The target is the YD repeat-containing protein, or possibly one domain of it, and the binder is a 76-residue minibinder.

Target sequence: MTTEPFEPGTLLYDPATQRVGEYQDTLGRHAMLRPVGGGVEWEADPATLRPPTLDERLRSGVKAANARTGRQV

Starting binder sequence: QNRKKSDERRARNLKEYFSNNPDIFSEMADEYLKKMSAKQALKKFAKVLETIDDITDNQKELLKQMFIESIKKKLQ

This is the structural model for those sequences.
């Protein structure tokens, strides 16, 4: 319980990729984030992660939805 | 012509995304209504939309409608 830096599903902003993701787990020195709505998880440095601001959540949501336009028919 | 089809698809995908992730609008409505009127909150929300890269007018209108629904719920 106390060994995980975040609860699973917590929304976090990754400044290295300018993305918001859902925290899944920590594997070694990497946090695994999942795109909101699904998709390929990516590795992030847990020390750089923070809760997103409301503006960041909105902007990131538009960015994520636009990135998925050609994948979901 | 191709832009119209892309805009429609983008609006549909945006609606699906935020329908599955609605908490943002409720949280923004809560935060804004603590400090300002509903009319002022809508104006502030619209200004945030103008800061978003790669967003169409249809997408802005959709987001405004979702935010308005959240405002209405808070005022009931």
């Amino acid at each position: 319980m106390t060994t995980e830096p975040f609860e699973p599903g917590t929304l976090l902003y990754d400044p290295a990729t300018q993305r918001v993701g859902e925290y899944q787990d920590t594997l070694g020195r990497h946090a695994m984030l999942r795109p909101v709505g699904g998709g390929v998880e990516w590795e992030a440095d847990p020390a750089t992660l923070r809760p997103p601001t409301l503006d960041e959540r909105l902007r990131s949501g538009v960015k994520a939805a636009n990135a998925r336009t050609g994948r979901q028919v | 012509q191709n832009r119209k089809k892309s805009d429609e698809r983008r609006a549909r995908n945006l609606k699906e995304y935020f329908s599955n992730n609605p908490d943002i609008f409720s949280e923004m409505a809560d935060e804004y209504l603590k400090k300002m009127s509903a009319k002022q909150a809508l104006k502030k929300f619209a200004k945030v939309l103008e800061t978003i890269d790669d967003i169409t007018d249809n997408q802005k209108e959709l987001l405004k409608q979702m935010f308005i629904e959240s405002i209405k719920k808070k005022l009931q």

Every structure here, and every verdict on binding, is computed; nothing has been measured in a laboratory.

## Round 1: position 54

What happens when a loop residue keeps its negative charge but grows slightly longer, with glutamate in place of Asp54 on the binder? The calculation neither favors nor disfavors it, so the starting design remains the best design so far. Asp54 uses its backbone, not its side chain, to hydrogen-bond with the target's Asn66, and Glu54 does the same. That probably explains the small effect, although a few contacts made by the binder's Arg9, Tyr17 and Phe18 drop away.

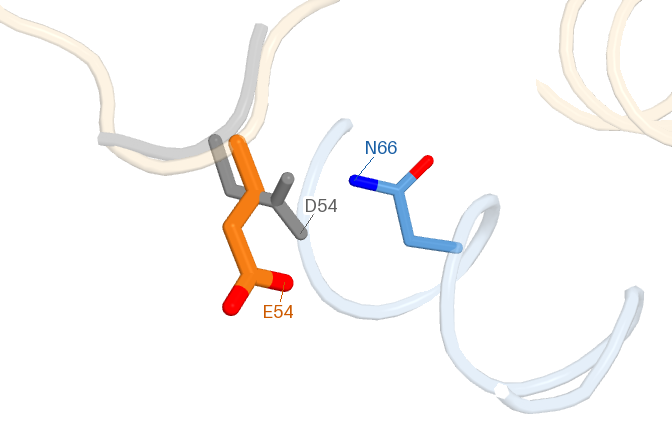
Glutamate in place of the binder's Asp54, with the old side chain in gray, the new one in orange and the target's Asn66 in blue. Dashes in these pictures mark polar contacts in a single prediction; a bond that most other predictions lack is treated as absent in the text.

## Round 2: position 48

Val48 sits on the binder's third helix, against the target's Asp55. How does a hydrophobic side chain compare with a positively charged one there, when lysine stands in place of Val48? The change is favored by the calculation, and the lysine is carried forward. Valine can only pack against Asp55, whereas Lys48 forms a salt bridge with it. The likely reason is simple: opposite charges attract, and valine has no charge to offer. Elsewhere, the binder's Asn13 gains a side-chain hydrogen bond to the backbone of the target's Ala65.

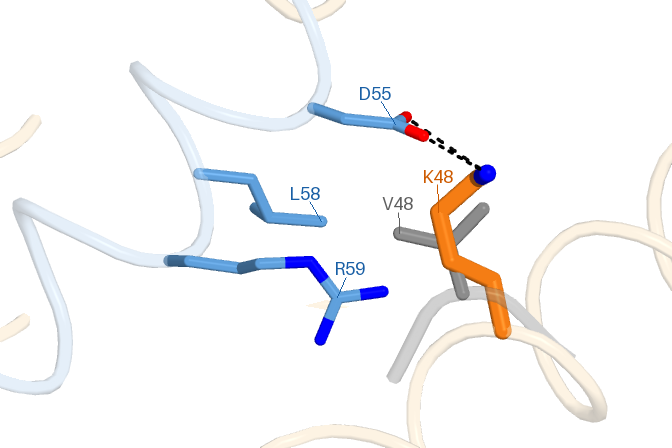
Lysine in place of the binder's Val48, shown with the target's Asp55, Leu58 and Arg59.

## Round 3: positions 13, 14 and 52

Now three changes arrive together: tryptophan in place of Asn13, tyrosine in place of Leu14 and aspartate in place of Ile52. Can the interface absorb two large aromatic rings on helix 1 and a charge in the loop after helix 3? The set is strongly disfavored by the calculation, and the best design so far stands. Before the changes, Asn13 bonds to the backbone of Ala65, Leu14 packs against Val62 and Ala65, and Ile52 rests on Leu58, Arg59 and Val62. Afterwards the model offers no binding arrangement it can trust, so the new contacts cannot be read, nor the blame divided among the three.

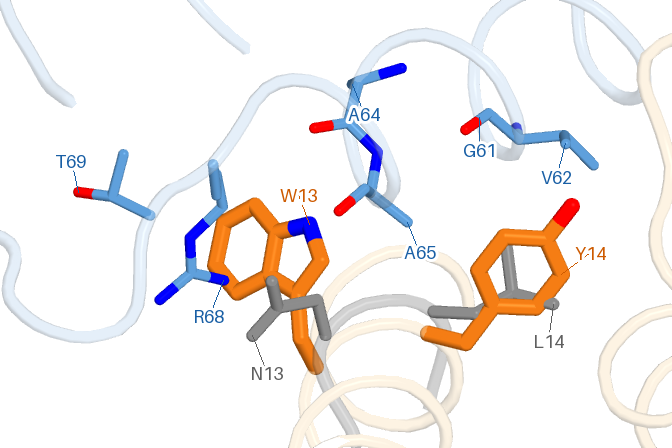
Tryptophan in place of Asn13 and tyrosine in place of Leu14, laid onto the earlier pose near the target's Gly61, Val62, Ala64, Ala65, Arg68 and Thr69.

## Round 4: positions 10, 18 and 20

What if phenylalanine replaces Arg10, isoleucine replaces Phe18 and serine replaces Asn20? The first two sit on helix 1, the third in the loop that follows it. This combination is disfavored by the calculation and is not kept. Phe10 does gain contact with Val62 and Ala65 while still touching Asn66. Ile18, however, has no lasting contact where Phe18 packed on Leu58 and Gly61, and Leu14 loses its hold on Val62 and Ala65. Lost hydrophobic contact may outweigh what Phe10 gains, but the round cannot say which change matters most.

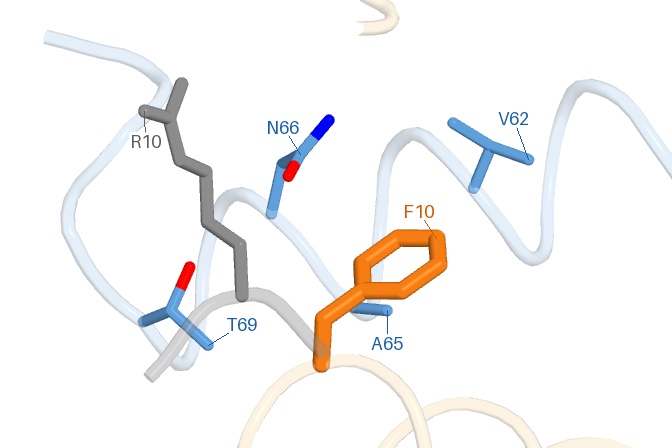
Phenylalanine in place of the binder's Arg10, near the target's Val62, Ala65, Asn66 and Thr69.

## Round 5: position 14

Leu14 faces the target's Val62 and Ala65 from helix 1. Is any hydrophobic side chain good enough there, or does size count, when valine takes the place of Leu14? The smaller residue is disfavored by the calculation, so leucine stays. Val14 touches the same two target residues, so the list of its own contacts barely separates the two. A plausible reading is that valine, being smaller, fills the space less well. Asn13 next door also loses its hydrogen bond to the backbone of Ala65.

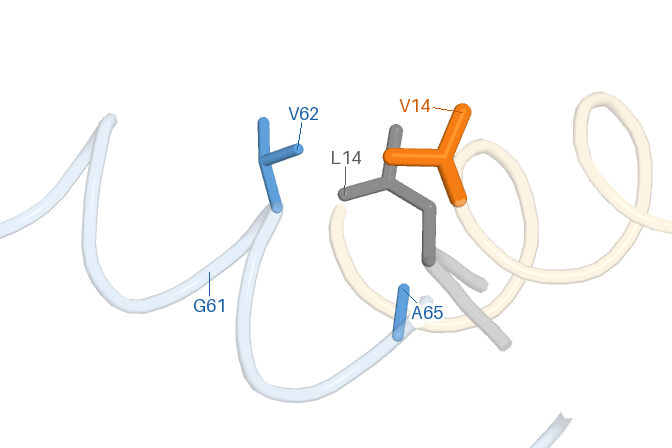
Valine in place of the binder's Leu14, beside the target's Gly61, Val62 and Ala65.

## Round 6: position 40

Does a new positive charge matter if it sits away from the target? Here lysine appears in place of Gln40, on helix 3. The calculation shows no real preference, and glutamine is retained. Neither side chain has a steady contact with the target, which probably accounts for the flat result. Compare Lys48, on the same helix: there the charge has a partner.

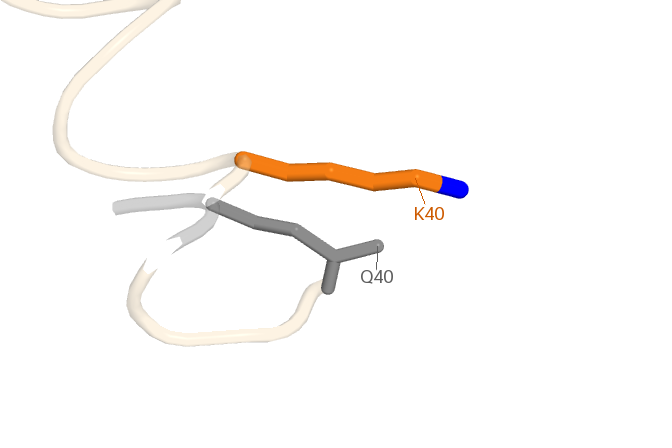
Lysine in place of the binder's Gln40, where no target residue lies close enough to be drawn.

## Round 7: position 53

And what about removing a charge at the edge of the interface, with asparagine in place of Asp53 in the loop after helix 3? Again the two designs come out level in the calculation, and Asp53 remains. Both side chains only graze the target's Val62. With so little contact at stake, a small effect is unsurprising, even though the binder's Ile24 and Lys48 each pick up a contact in the new model.

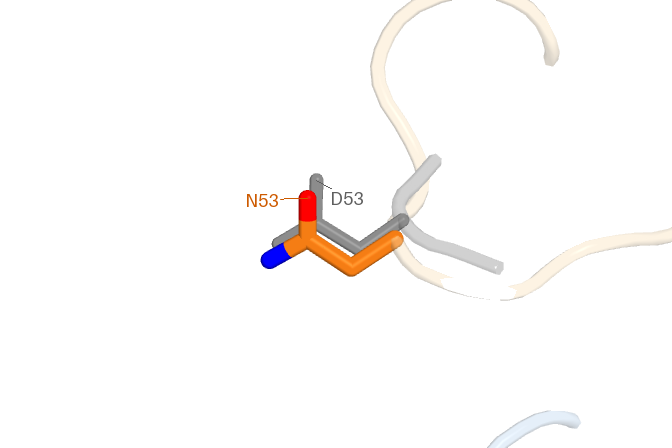
Asparagine in place of the binder's Asp53, with no target residue close enough to be drawn.

## Round 8: position 25

Phenylalanine is a large hydrophobic residue, so is it always a major anchor? Consider valine in place of Phe25, on helix 2. This change is neither favored nor disfavored by the calculation, and the best design so far is unchanged. Phe25 makes only marginal contact with the target's Leu58, and Val25 makes none that lasts. Little is lost at the interface, while Met28 and Lys48 each gain contact with Leu58. A residue's position tells us more than its type.

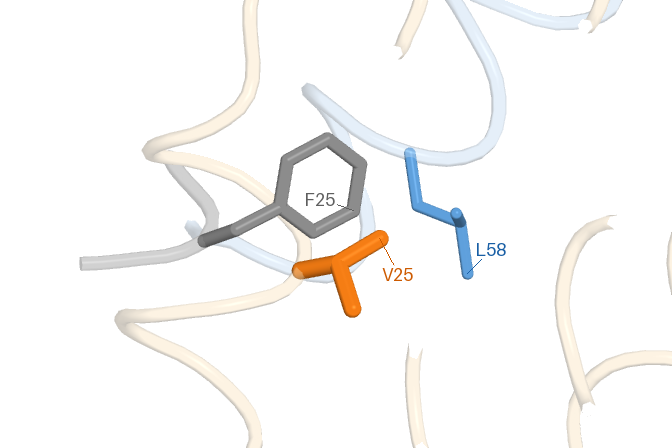
Valine in place of the binder's Phe25, near the target's Leu58.

## Round 9: positions 21, 27 and 31

Three changes come at once: glutamine in place of Asn21, in the loop before helix 2, then aspartate in place of Glu27 and valine in place of Glu31, both on that helix. What does the interface make of them together? They are favored by the calculation, and all three are carried forward. Asn21 merely brushes Val36 and Arg57, whereas Gln21 packs on Val36 and hydrogen-bonds to Arg57. Asp27 keeps contact with Leu54 but gives up the salt bridge that Glu27 makes with Arg57. Position 31 touches Leu54 only lightly either way. Gln21's longer reach may help, though the credit cannot be assigned from this round alone.

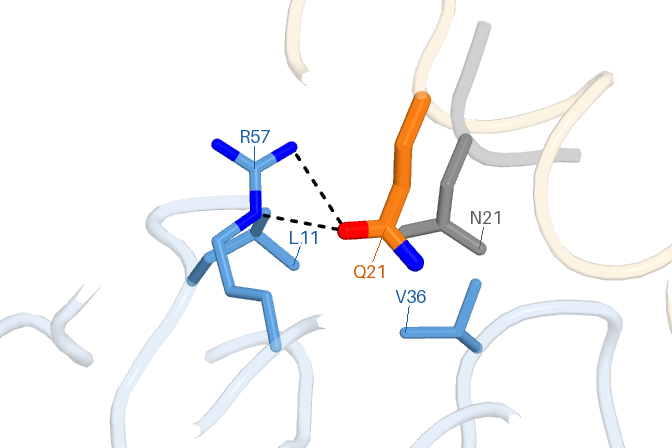
Glutamine in place of the binder's Asn21, near the target's Leu11, Val36 and Arg57.

## Round 10: position 27

Asp27 now packs on the target's Leu54. What if the side chain is all but removed, with glycine in place of Asp27? The change is favored by the calculation, and glycine joins the best design so far. Yet the contacts do not explain why: Gly27 hardly meets Leu54, and Leu14 loses a contact with Gly61. Glycine also tends to loosen helices, so this is a result to remember for this position, not a general recipe.

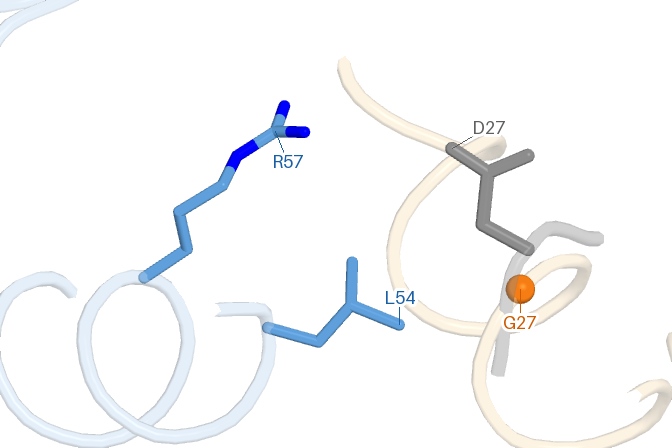
Glycine in place of the binder's Asp27, near the target's Leu54 and Arg57.

## Round 11: position 48 again

Does the lysine at position 48 still earn its place in the altered design, or would valine in place of Lys48 now do as well? Valine is disfavored by the calculation, and Lys48 stays. The salt bridge to Asp55 disappears, leaving Val48 with a faint touch on Leu58. Lys48 also lies near the target's Arg59, a like charge that should repel it, but the attraction to Asp55 plausibly matters more. Seen from both directions, lysine is preferred here.

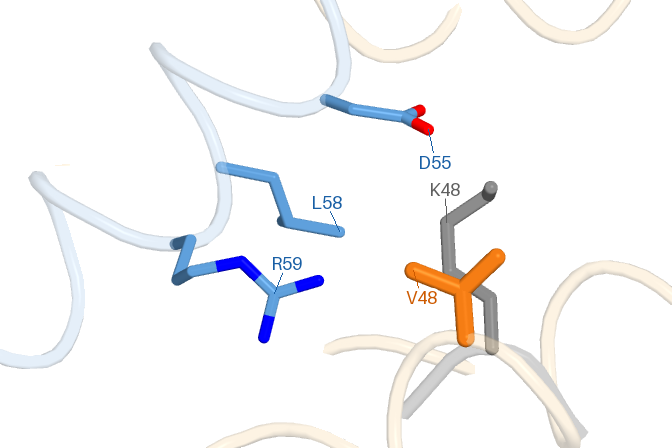
Valine in place of the binder's Lys48, near the target's Asp55, Leu58 and Arg59.

## Round 12: position 10

Arg10 packs on the target's Asn66 from helix 1. What follows from proline in place of Arg10? It is disfavored by the calculation, and arginine remains. The binder shifts on the target, Pro10 ends up against Arg68 instead of Asn66, and Asn13 loses its bond to the backbone of Ala65. Proline fits poorly within most helices, so a disturbed helix is a reasonable suspect.

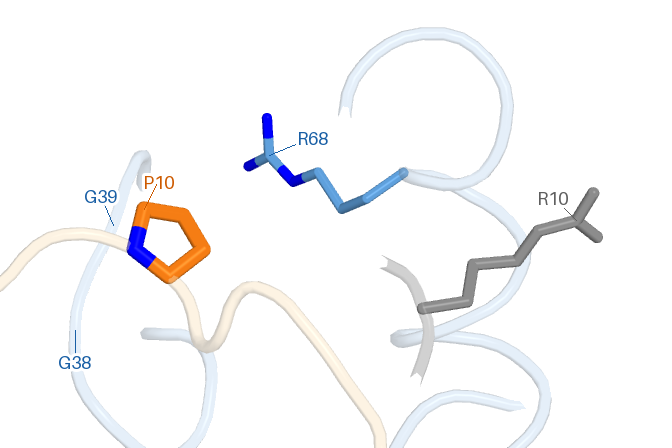
Proline in place of Arg10, with the old binder laid onto the new pose near the target's Gly38, Gly39 and Arg68.

## Round 13: position 10 again

If proline is an awkward guest in a helix, how about histidine in place of Arg10, which can also hydrogen-bond? That too is disfavored by the calculation, and Arg10 is kept. On paper the contacts look richer: His10 still packs on Asn66 and adds hydrogen bonds to both its side chain and its backbone. The contacts therefore do not explain the result. More hydrogen bonds in a model do not guarantee a better prediction.

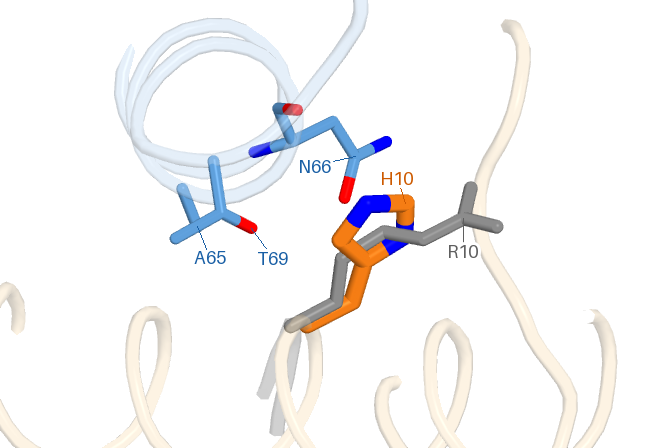
Histidine in place of the binder's Arg10, near the target's Ala65, Asn66 and Thr69.

## Round 14: positions 21, 27 and 52

Can a new charge pay for lost hydrophobic contact? Glutamate replaces Gln21, serine replaces Gly27 and glutamate replaces Ile52. The trio is strongly disfavored by the calculation, and none of it is kept. Glu21 and Glu52 form salt bridges with Arg57 and Arg59, and Ser27 packs on Leu54. But Ile52's packing on Leu58, Arg59 and Val62 is gone, as are Asp23's salt bridge with Arg57 and both of Thr51's hydrogen bonds to Arg59. The new salt bridges may simply not cover these losses, though the three changes cannot be separated.

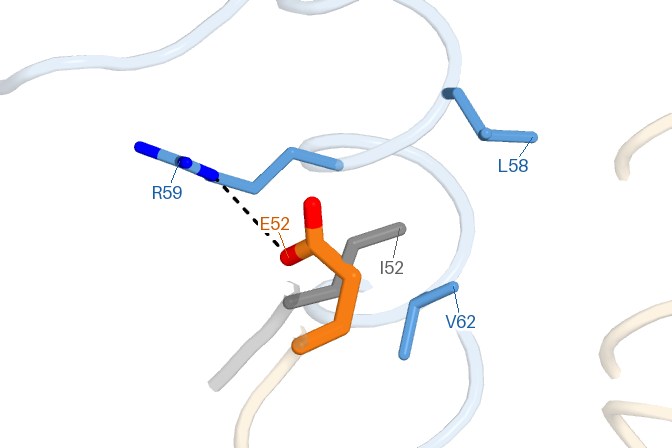
Glutamate in place of the binder's Ile52, near the target's Leu58, Arg59 and Val62.

## Round 15: positions 9, 17 and 18

Helix 1 carries Arg9, which packs on Thr69, Tyr17, which packs on Val36, Gly61 and Ala64, and Phe18, which packs on Leu58 and Gly61. What if these become glutamine, phenylalanine and aspartate, respectively? The set is strongly disfavored by the calculation, so the best design so far stands. The binder settles in a different pose, where Gln9 and Asp18 have no steady contact and Phe17 only skims Arg71. A charged aspartate is a poor substitute for a ring in a hydrophobic spot, which may contribute, but the shared effect cannot be split.

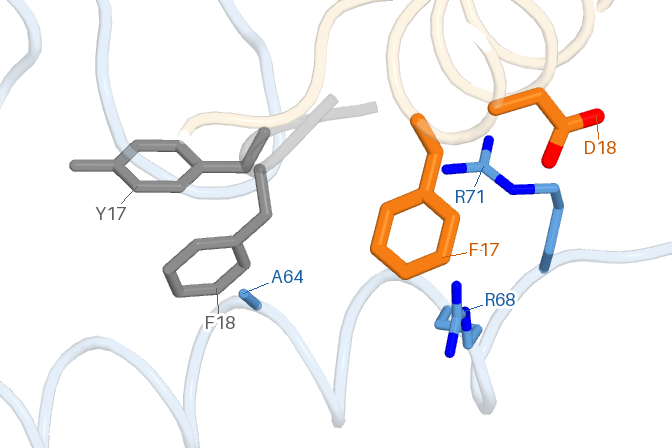
Phenylalanine in place of Tyr17 and aspartate in place of Phe18, with the old binder laid onto the new pose near the target's Ala64, Arg68 and Arg71.

## Round 16: position 21

How much does the length of Gln21 matter? Take serine in place of Gln21, alone. It is disfavored by the calculation, and glutamine stays. Ser21 is polar too, but it is shorter, and it only brushes Val36 and Arg57 where Gln21 hydrogen-bonds to Arg57. Losing that bond is the likeliest cause. Arg9 does gain a hydrogen bond to the backbone of Arg68, evidently without making up the difference.

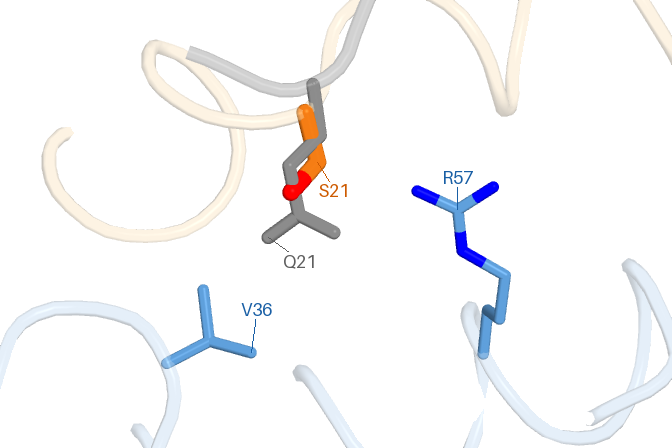
Serine in place of the binder's Gln21, near the target's Val36 and Arg57.

## Round 17: position 51

Thr51, near the end of helix 3, hydrogen-bonds to the target's Arg59 through both backbone and side chain. Does serine in place of Thr51, one methyl group smaller, serve equally well? The calculation rates the two about equal, and threonine is retained. Ser51 keeps both bonds, which fits the result: serine and threonine share the hydroxyl group, and the methyl seems to count for little here.

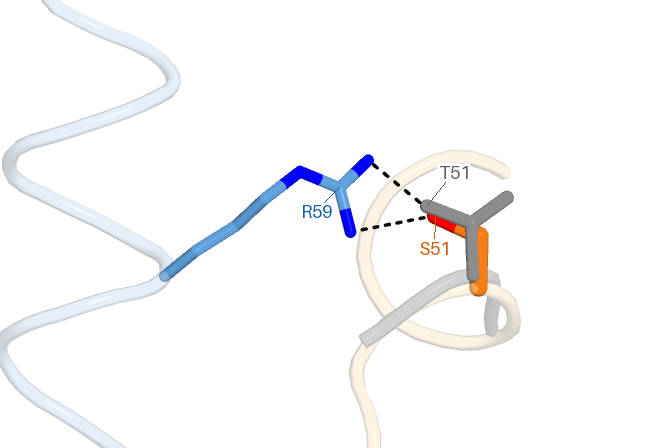
Serine in place of the binder's Thr51, near the target's Arg59.

## Round 18: positions 9, 52 and 59

Finally, can larger, more hydrophobic side chains improve the contact? Tyrosine replaces Ile52 and phenylalanine replaces Gln59 on helix 4, while glutamine replaces Arg9. Together they are strongly disfavored by the calculation. Gln9 still packs on Thr69, and Tyr52 touches the same three residues as Ile52. Phe59 packs on Val62 and Ala65 but gives up Gln59's hydrogen bond to Asn66, and Thr51 loses both bonds to Arg59. Those lost polar contacts may matter more than the added bulk, but no single change can be blamed.

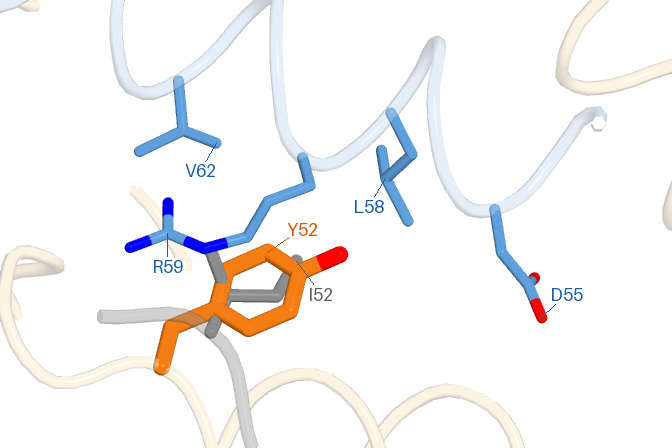
Tyrosine in place of the binder's Ile52, near the target's Asp55, Leu58, Arg59 and Val62.

## What this target wants from a binder

The overall best is the design reached in round 10, with Lys48, Gln21, Gly27 and Val31. The calculation strongly favors it over the start, and its predicted interface is a confident one.

Final binder sequence: QNRKKSDERRARNLKEYFSNQPDIFSGMADVYLKKMSAKQALKKFAKKLETIDDITDNQKELLKQMFIESIKKKLQ

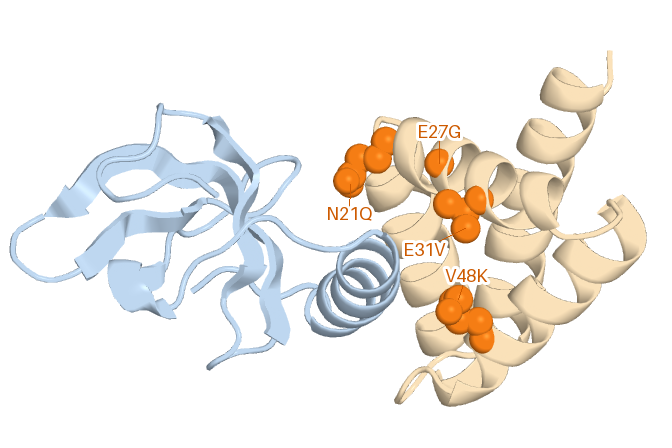
The whole final complex, with the target in pale blue, the binder in pale orange and the side chains that differ from the start as orange spheres.

So what do the predictions favor? First, a hydrophobic core against the target's Leu58, Gly61, Val62 and Ala65. Leucine at position 14 is preferred to valine. Phe18 and Ile52 sit in the same core, and every set of changes that includes either one is disfavored, though always in company, so their own share stays uncertain.

Around that core, polar side chains need to match their partners. Position 48 wants a positive charge for Asp55, the best-supported lesson here. Position 21 wants glutamine, long enough to bond with Arg57; serine falls short. Position 51 wants a hydroxyl group for Arg59, and either threonine or serine supplies it. Position 10 favors arginine over proline or histidine, for reasons the contacts leave partly open, and glycine at 27 is favored without a clear cause.

What should be avoided? Proline within helix 1, and, more tentatively, charges in place of Phe18 or Ile52 and the loss of Gln59's bond to Asn66. Positions 25, 40 and 53, which scarcely meet the target, tolerate the changes tried and offer little to gain.